User: The target is a RidA family protein from Micrococcaceae: MYETSLHPYSEIRIAEGGTAYVSGVLPYKEDGSIDRDFETAPQRILDVLGQRLEGQGMSLQDVIKTTVFVTDISWRDAMNEAYLATFTSPMPTRTIVEVRALPQNSPVEIEAIAWKKENS
The starting binder is a nanobody: QVQLVESGGGSVQAGGSLRLSCAASGSISSFYRVGWFRQAPGKEREGVAALSIGGGTIYYANSVKGRFTVSLDNAKNTVYLQMNSLKPEDTALYYCAARNLILISDGRHVHHYYWGQGTQVTVSA
Where do they meet?

Reply: The site is largely helical, spanning target residues S74 to T88, with D37, F38 and E39 on a neighboring loop. It mixes acidic side chains (E39, D77, E81) with nonpolar ones (F38, W75, L84, A85). The nanobody uses all three CDR loops and some framework, and numbering is sequential along each chain, not an antibody scheme. All structures and binding effects here come from a model, and none is an experimental result.

User: What happens with A to W at position 50 and Y to K at position 59?

Reply: This design is predicted to bind far worse than the start. In CDR2, A50 rests against target F38, while Y59 lies against target F38, W75 and A78 and hydrogen-bonds to the backbone of S74 and A78. The variant has no reliable placement, but tryptophan may crowd the spot, and lysine cannot supply the ring.

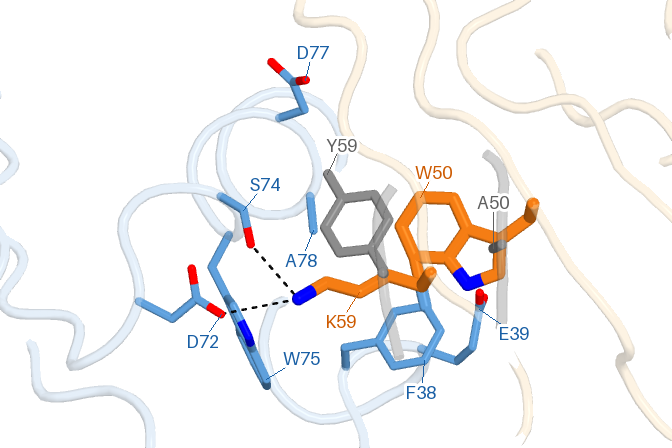
Y to K at 59 and A to W at 50 near target F38, W75 and A78, with old side chains gray, new ones orange and target residues blue. Each close-up shows one of several predicted models, with close polar atoms joined by dashes; the description keeps to bonds found in a majority of the models.

User: And G to S at position 107 with H to V at position 109?

Reply: The calculation strongly disfavors the pair. In CDR3, G107 only grazes target F87 and T88, while H109 leans on target L84 and pairs with it backbone to backbone. The model cannot place the variant with confidence; either swap might disturb the loop's shape.

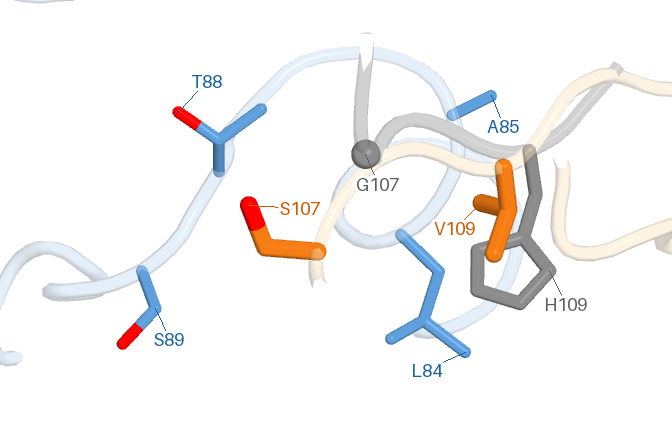
H to V at 109 and G to S at 107, with target L84, A85 and T88.

User: How about Y to V at position 32, R to H at position 99 and H to Y at position 109?

Reply: Together they are predicted to boost binding, giving the best design so far. In CDR3, Y109 keeps the backbone bond and packing with target L84, and H99 trades salt bridges to target E39 and E81 for a hydrogen bond to E81. In CDR1, V32 touches E81 more lightly than tyrosine does, and binder L101 loses contact with L84. These contacts don't explain the gain, and no single swap can take the credit.

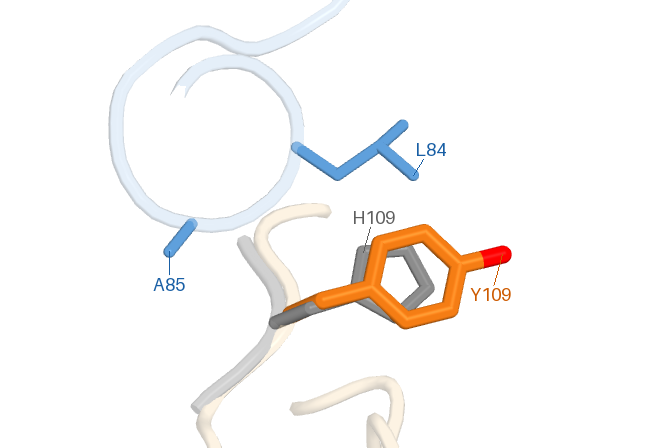
H to Y at 109, beside target L84 and A85.

User: What about G to S at position 55 and H to F at position 111?

Reply: This design is predicted to bind better, so both swaps carry forward into the best design so far. In CDR2, G55 merely brushes target D77, whereas serine's hydroxyl can hydrogen-bond to it. In CDR3, F111 keeps histidine's contact with target E81 and also reaches A85, a natural partner for a nonpolar ring. Either or both may help.

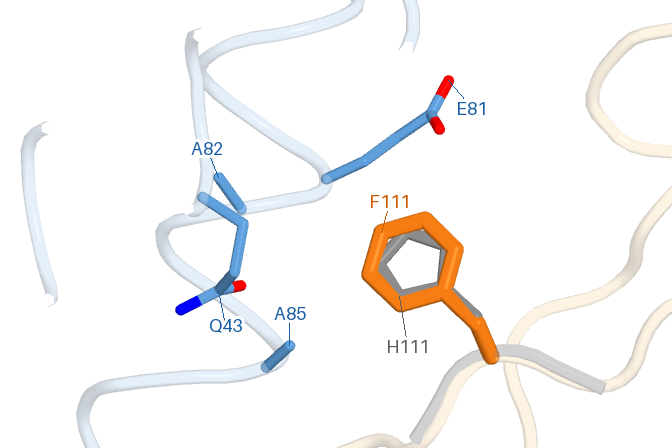
H to F at 111, among target Q43, E81, A82 and A85.

User: What follows from R to F at position 33 and L to A at position 101?

Reply: The result is far inferior by the score to the best design so far. In CDR1, R33 forms salt bridges with target E39 and E81; phenylalanine sits against target F38, D77, A78 and E81 but offers no charge. Shortening L101 in CDR3 removes its contact with E81, and several hydrogen bonds elsewhere vanish. The added packing seems a poor exchange.

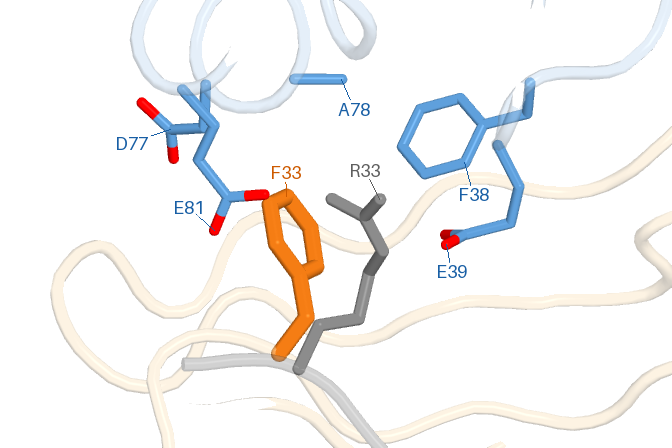
R to F at 33, with target F38, E39, D77, A78 and E81.

User: And I to Q at position 58 with Y to R at position 59?

Reply: These swaps are predicted to diminish binding. Position 58 in CDR2 only skims target S74 either way. R59 still reaches target F38, W75 and S74 but loses both the packing and the backbone hydrogen bond at A78. That loss may outweigh a new salt bridge between binder K65 and target D72.

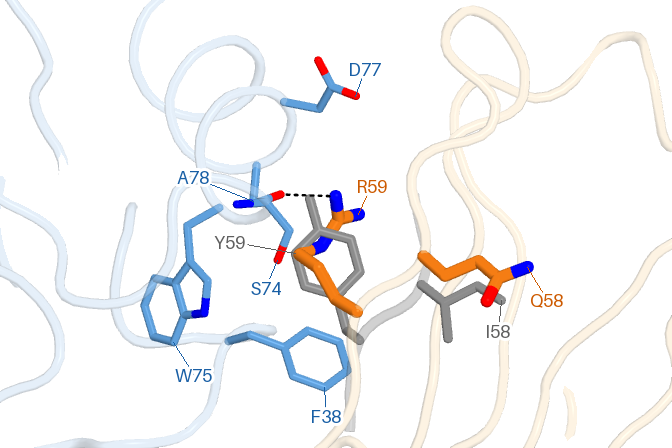
Y to R at 59 and I to Q at 58, near target F38, S74, W75 and A78.

User: What of S to N at position 52, H to K at position 99 and N to D at position 100?

Reply: The calculation disfavors this design. N52 in CDR2 gains a hydrogen bond to target E81, where serine only grazes D77. K99 replaces histidine's hydrogen bond with salt bridges to target E39 and E81, and position 100 stays off the target. The contacts look richer and leave the loss unexplained, though D100 adds negative charge to a loop facing an acidic surface.

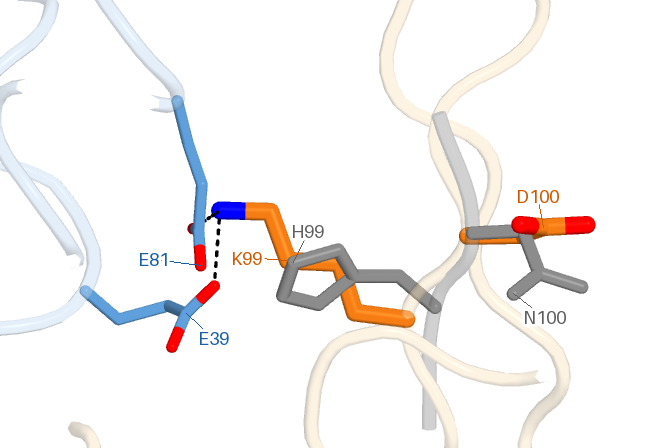
H to K at 99 and N to D at 100, with target E39 and E81.

User: How do R to N at position 33 and R to V at position 108 fare?

Reply: Predicted binding is much worse, and no dependable arrangement emerges. Asparagine cannot replace R33's salt bridges to target E39 and E81. In CDR3, R108 stretches along target A85, T86 and T88 and hydrogen-bonds to the A85 backbone, which a short valine side chain cannot do.

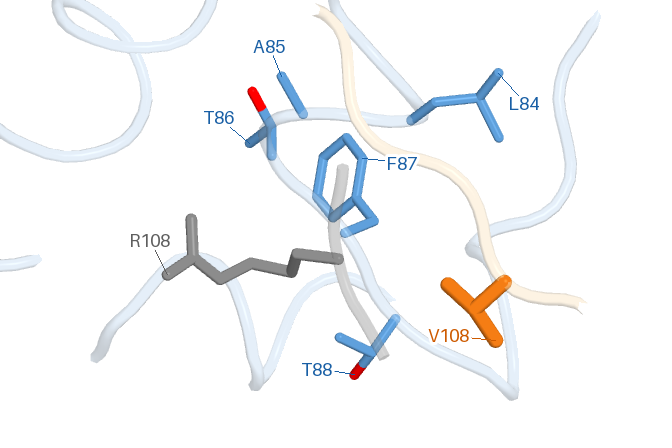
R to V at 108, overlaid on the earlier design's pose, with target A85, T86 and T88.

User: What about S to N at position 55, Y to W at position 59 and R to K at position 108?

Reply: This design is heavily disfavored by the calculation. N55 preserves the hydrogen bond to target D77. W59 touches target F38 and S74 but gives up W75, A78 and tyrosine's backbone bonds. K108 keeps target T86 and T88 yet loses A85. Similar side chains apparently miss the geometry of tyrosine's hydroxyl and arginine's tip.

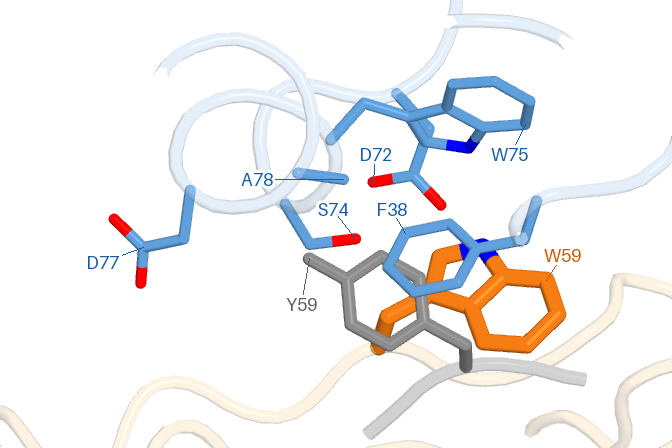
Y to W at 59, near target F38, S74, W75 and A78.

User: And R to S at position 33, Y to H at position 59 and Y to F at position 109?

Reply: They are predicted to diminish binding sharply. S33 forfeits the salt bridges and scarcely reaches target E81. H59 stays against target F38 and W75 and hydrogen-bonds to S74, but loses A78. F109 retains tyrosine's contacts with target L84, so the other swaps are the likelier causes.

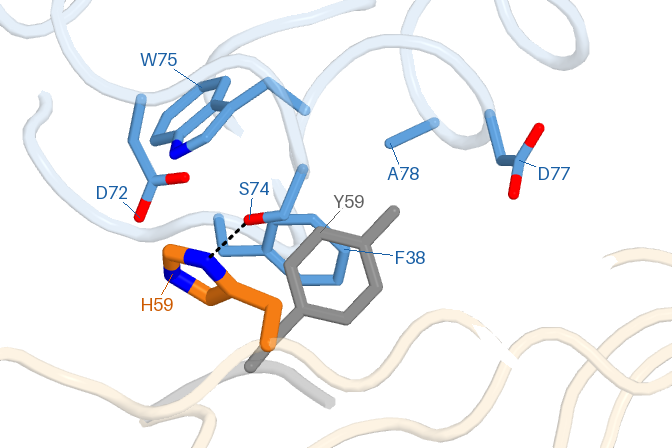
Y to H at 59, near target F38, S74, W75 and A78.

User: What comes of R to W at position 33, Y to W at position 59 and D to E at position 106?

Reply: By the score it is greatly inferior, and its position on the target is uncertain. D106 in CDR3 hardly meets target T88, so the more plausible trouble is losing R33's charge pairing and Y59's hydroxyl while adding bulk at both positions.

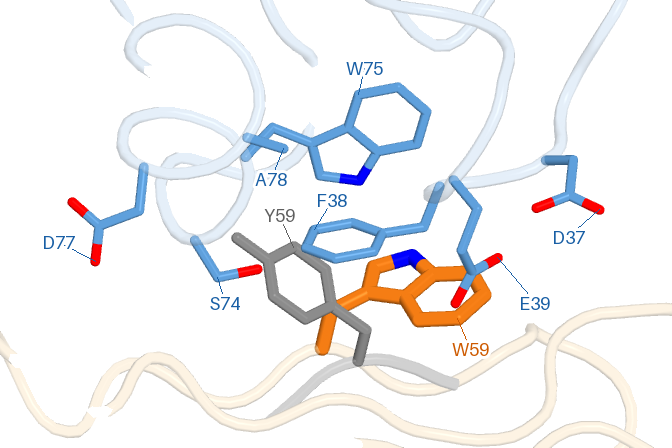
Y to W at 59, with target F38, E39, S74, W75 and A78.

User: How about S to R at position 55, H to R at position 99 and F to N at position 111?

Reply: The design is predicted to bind far worse. R55 forms a salt bridge with target D77 but lies near target R76, a like charge. R99 regains salt bridges to target E39 and E81. N111 only brushes target Q43 and A85, losing the ring's snug contact with E81 and A85. Repulsion and lost packing may outweigh the new charge pairs.

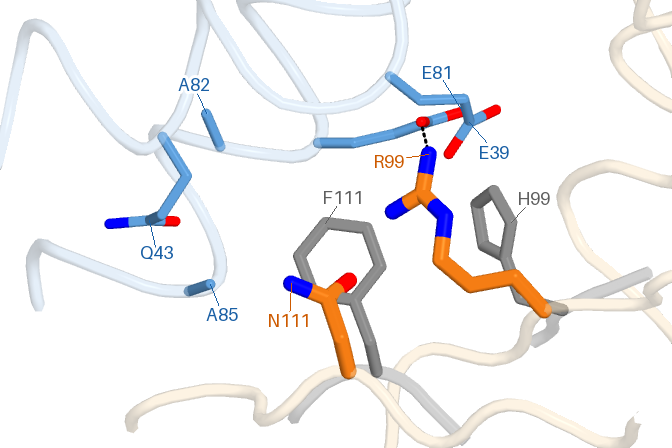
F to N at 111 and H to R at 99, with target E39, Q43, E81 and A85.

User: And A to L at position 50, I to Y at position 58 and R to S at position 108?

Reply: The calculation strongly disfavors them and settles on no trustworthy complex. Leucine may be too large where A50 meets target F38, and serine lacks R108's reach along target A85 to T88. I58 has little contact to lose, so its part is unclear.

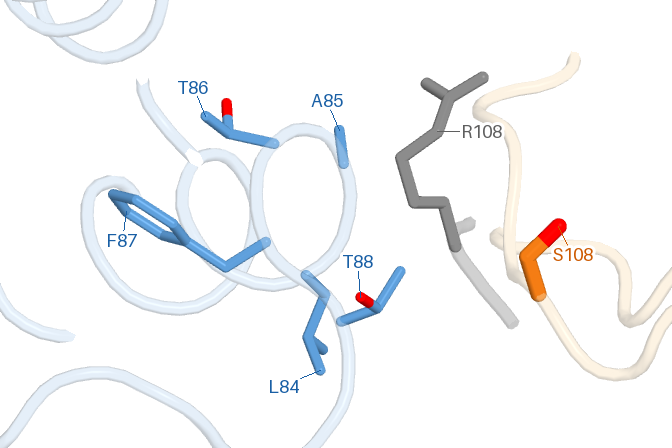
R to S at 108, overlaid on the earlier design's pose, with target A85, T86 and T88.

User: What about I to T at position 53, H to R at position 99 and Y to H at position 109?

Reply: This design is inferior by the score. Position 53 in CDR2 has no lasting target contact either way. R99 restores its salt bridges and H109 adds a hydrogen bond to the target L84 backbone, while binder V32 leaves target E81 and framework E44 loses a salt bridge to target K29. The result hints that H99, Y109 or both beat the starting residues, though T53 clouds the comparison.

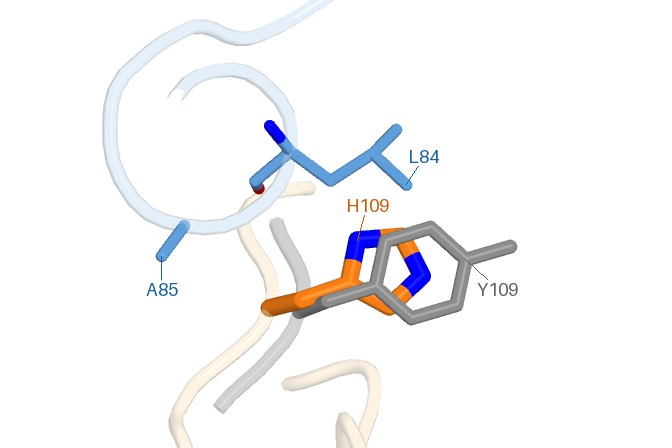
Y to H at 109, beside target L84 and A85.

User: What happens with L to Y at position 101, G to N at position 107 and Y to I at position 109?

Reply: A large drop in binding is predicted. Y101 loses leucine's contact with target E81, and N107 loses glycine's light touch on target T88. I109 still leans on target L84 but without the backbone pairing, and binder R108 loses its bond to A85. This suggests CDR3 shifts out of place.

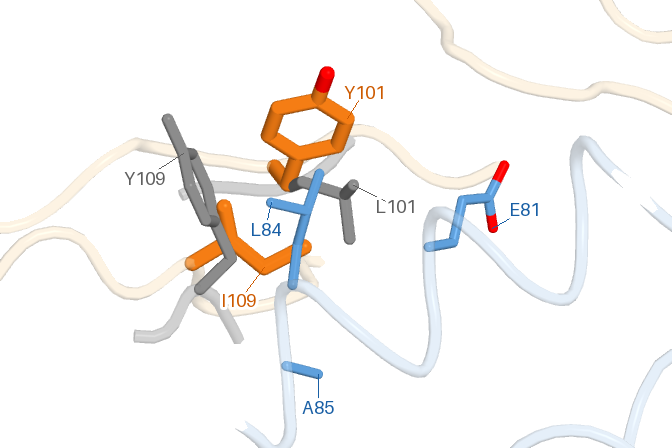
Y to I at 109 and L to Y at 101, with target E81, L84 and A85.

User: And A to G at position 50, G to H at position 107 and F to W at position 111?

Reply: These are predicted to bind worse together. Without alanine's methyl group, G50 hardly reaches target F38. W111 keeps the contacts with target E81 and A85, but H107 is off the target and binder R108 again loses its bond to A85. Glycine at 107 may permit a turn that positions R108, though no design tests this alone.

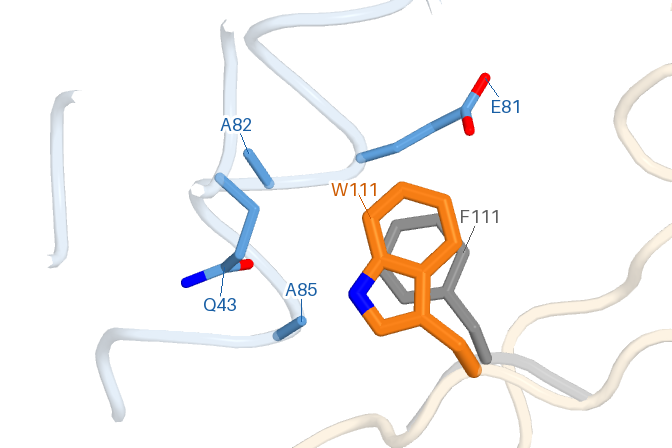
F to W at 111, among target Q43, E81, A82 and A85.

User: How do R to H at position 33, S to R at position 55 and L to R at position 101 do?

Reply: The calculation disfavors them by a wide margin and yields no convincing placement. Histidine, shorter and mostly neutral, is unlikely to bridge target E39 and E81 as R33 does. The new arginines replace S55's hydrogen bond to target D77 and L101's packing against E81, so positive charge elsewhere seems no substitute.

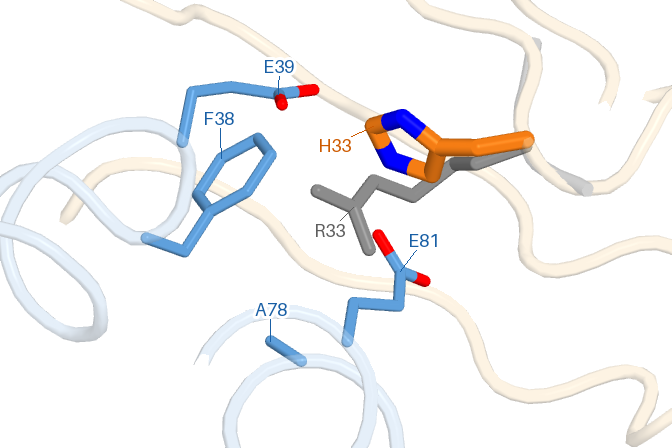
R to H at 33, overlaid on the earlier design's pose, with target E39 and E81.

User: What about S to H at position 52 and R to T at position 108?

Reply: The pair is far inferior by the score. H52 sits more firmly against target D77 than serine does, but T108 only skims target L84 to T88 and loses the hydrogen bond to A85. Losing arginine's reach is the likelier cause.

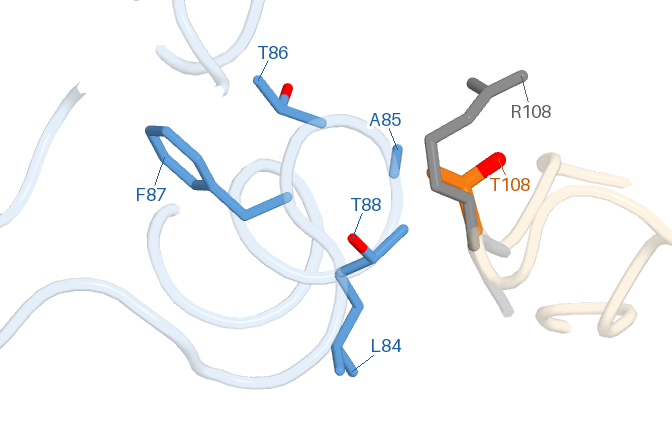
R to T at 108, along target L84 to T88.

User: Which design comes out best overall, and what does this target want?

Reply: The best combines V32, S55, H99, Y109 and F111. It is predicted to bind far better than the start, with a confidently modelled interface: QVQLVESGGGSVQAGGSLRLSCAASGSISSFVRVGWFRQAPGKEREGVAALSIGSGTIYYANSVKGRFTVSLDNAKNTVYLQMNSLKPEDTALYYCAAHNLILISDGRYVFHYYWGQGTQVTVSA

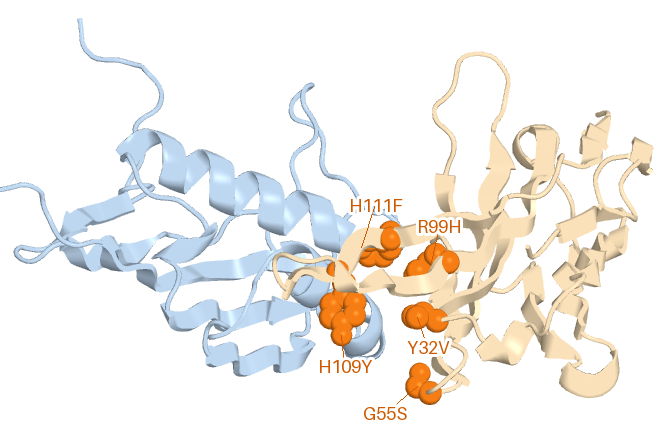
The final complex, with the target pale blue, the binder pale orange and side chains that differ from the start as orange spheres.

Since swaps always come in groups, each position's preference is an inference. The predictions favor arginine at binder position 33 to bridge target E39 and E81, tyrosine at 59 to cover F38, W75 and A78 while bonding to the backbone, and arginine at 108 to reach along A85 to T88. Every design replacing one of these is disfavored.

Around them, the predictions favor alanine at 50 against target F38, small hydroxyl side chains at 55 and 57 for D77, and histidine at 99 and leucine at 101 beside E81. They also favor glycine at 107, tyrosine at 109 with its backbone paired to L84, and phenylalanine at 111 over E81 and A85. They argue against bulk at 50, valine or isoleucine at 109, and adding positive charge at 55, 99 or 101 simply because the site is acidic.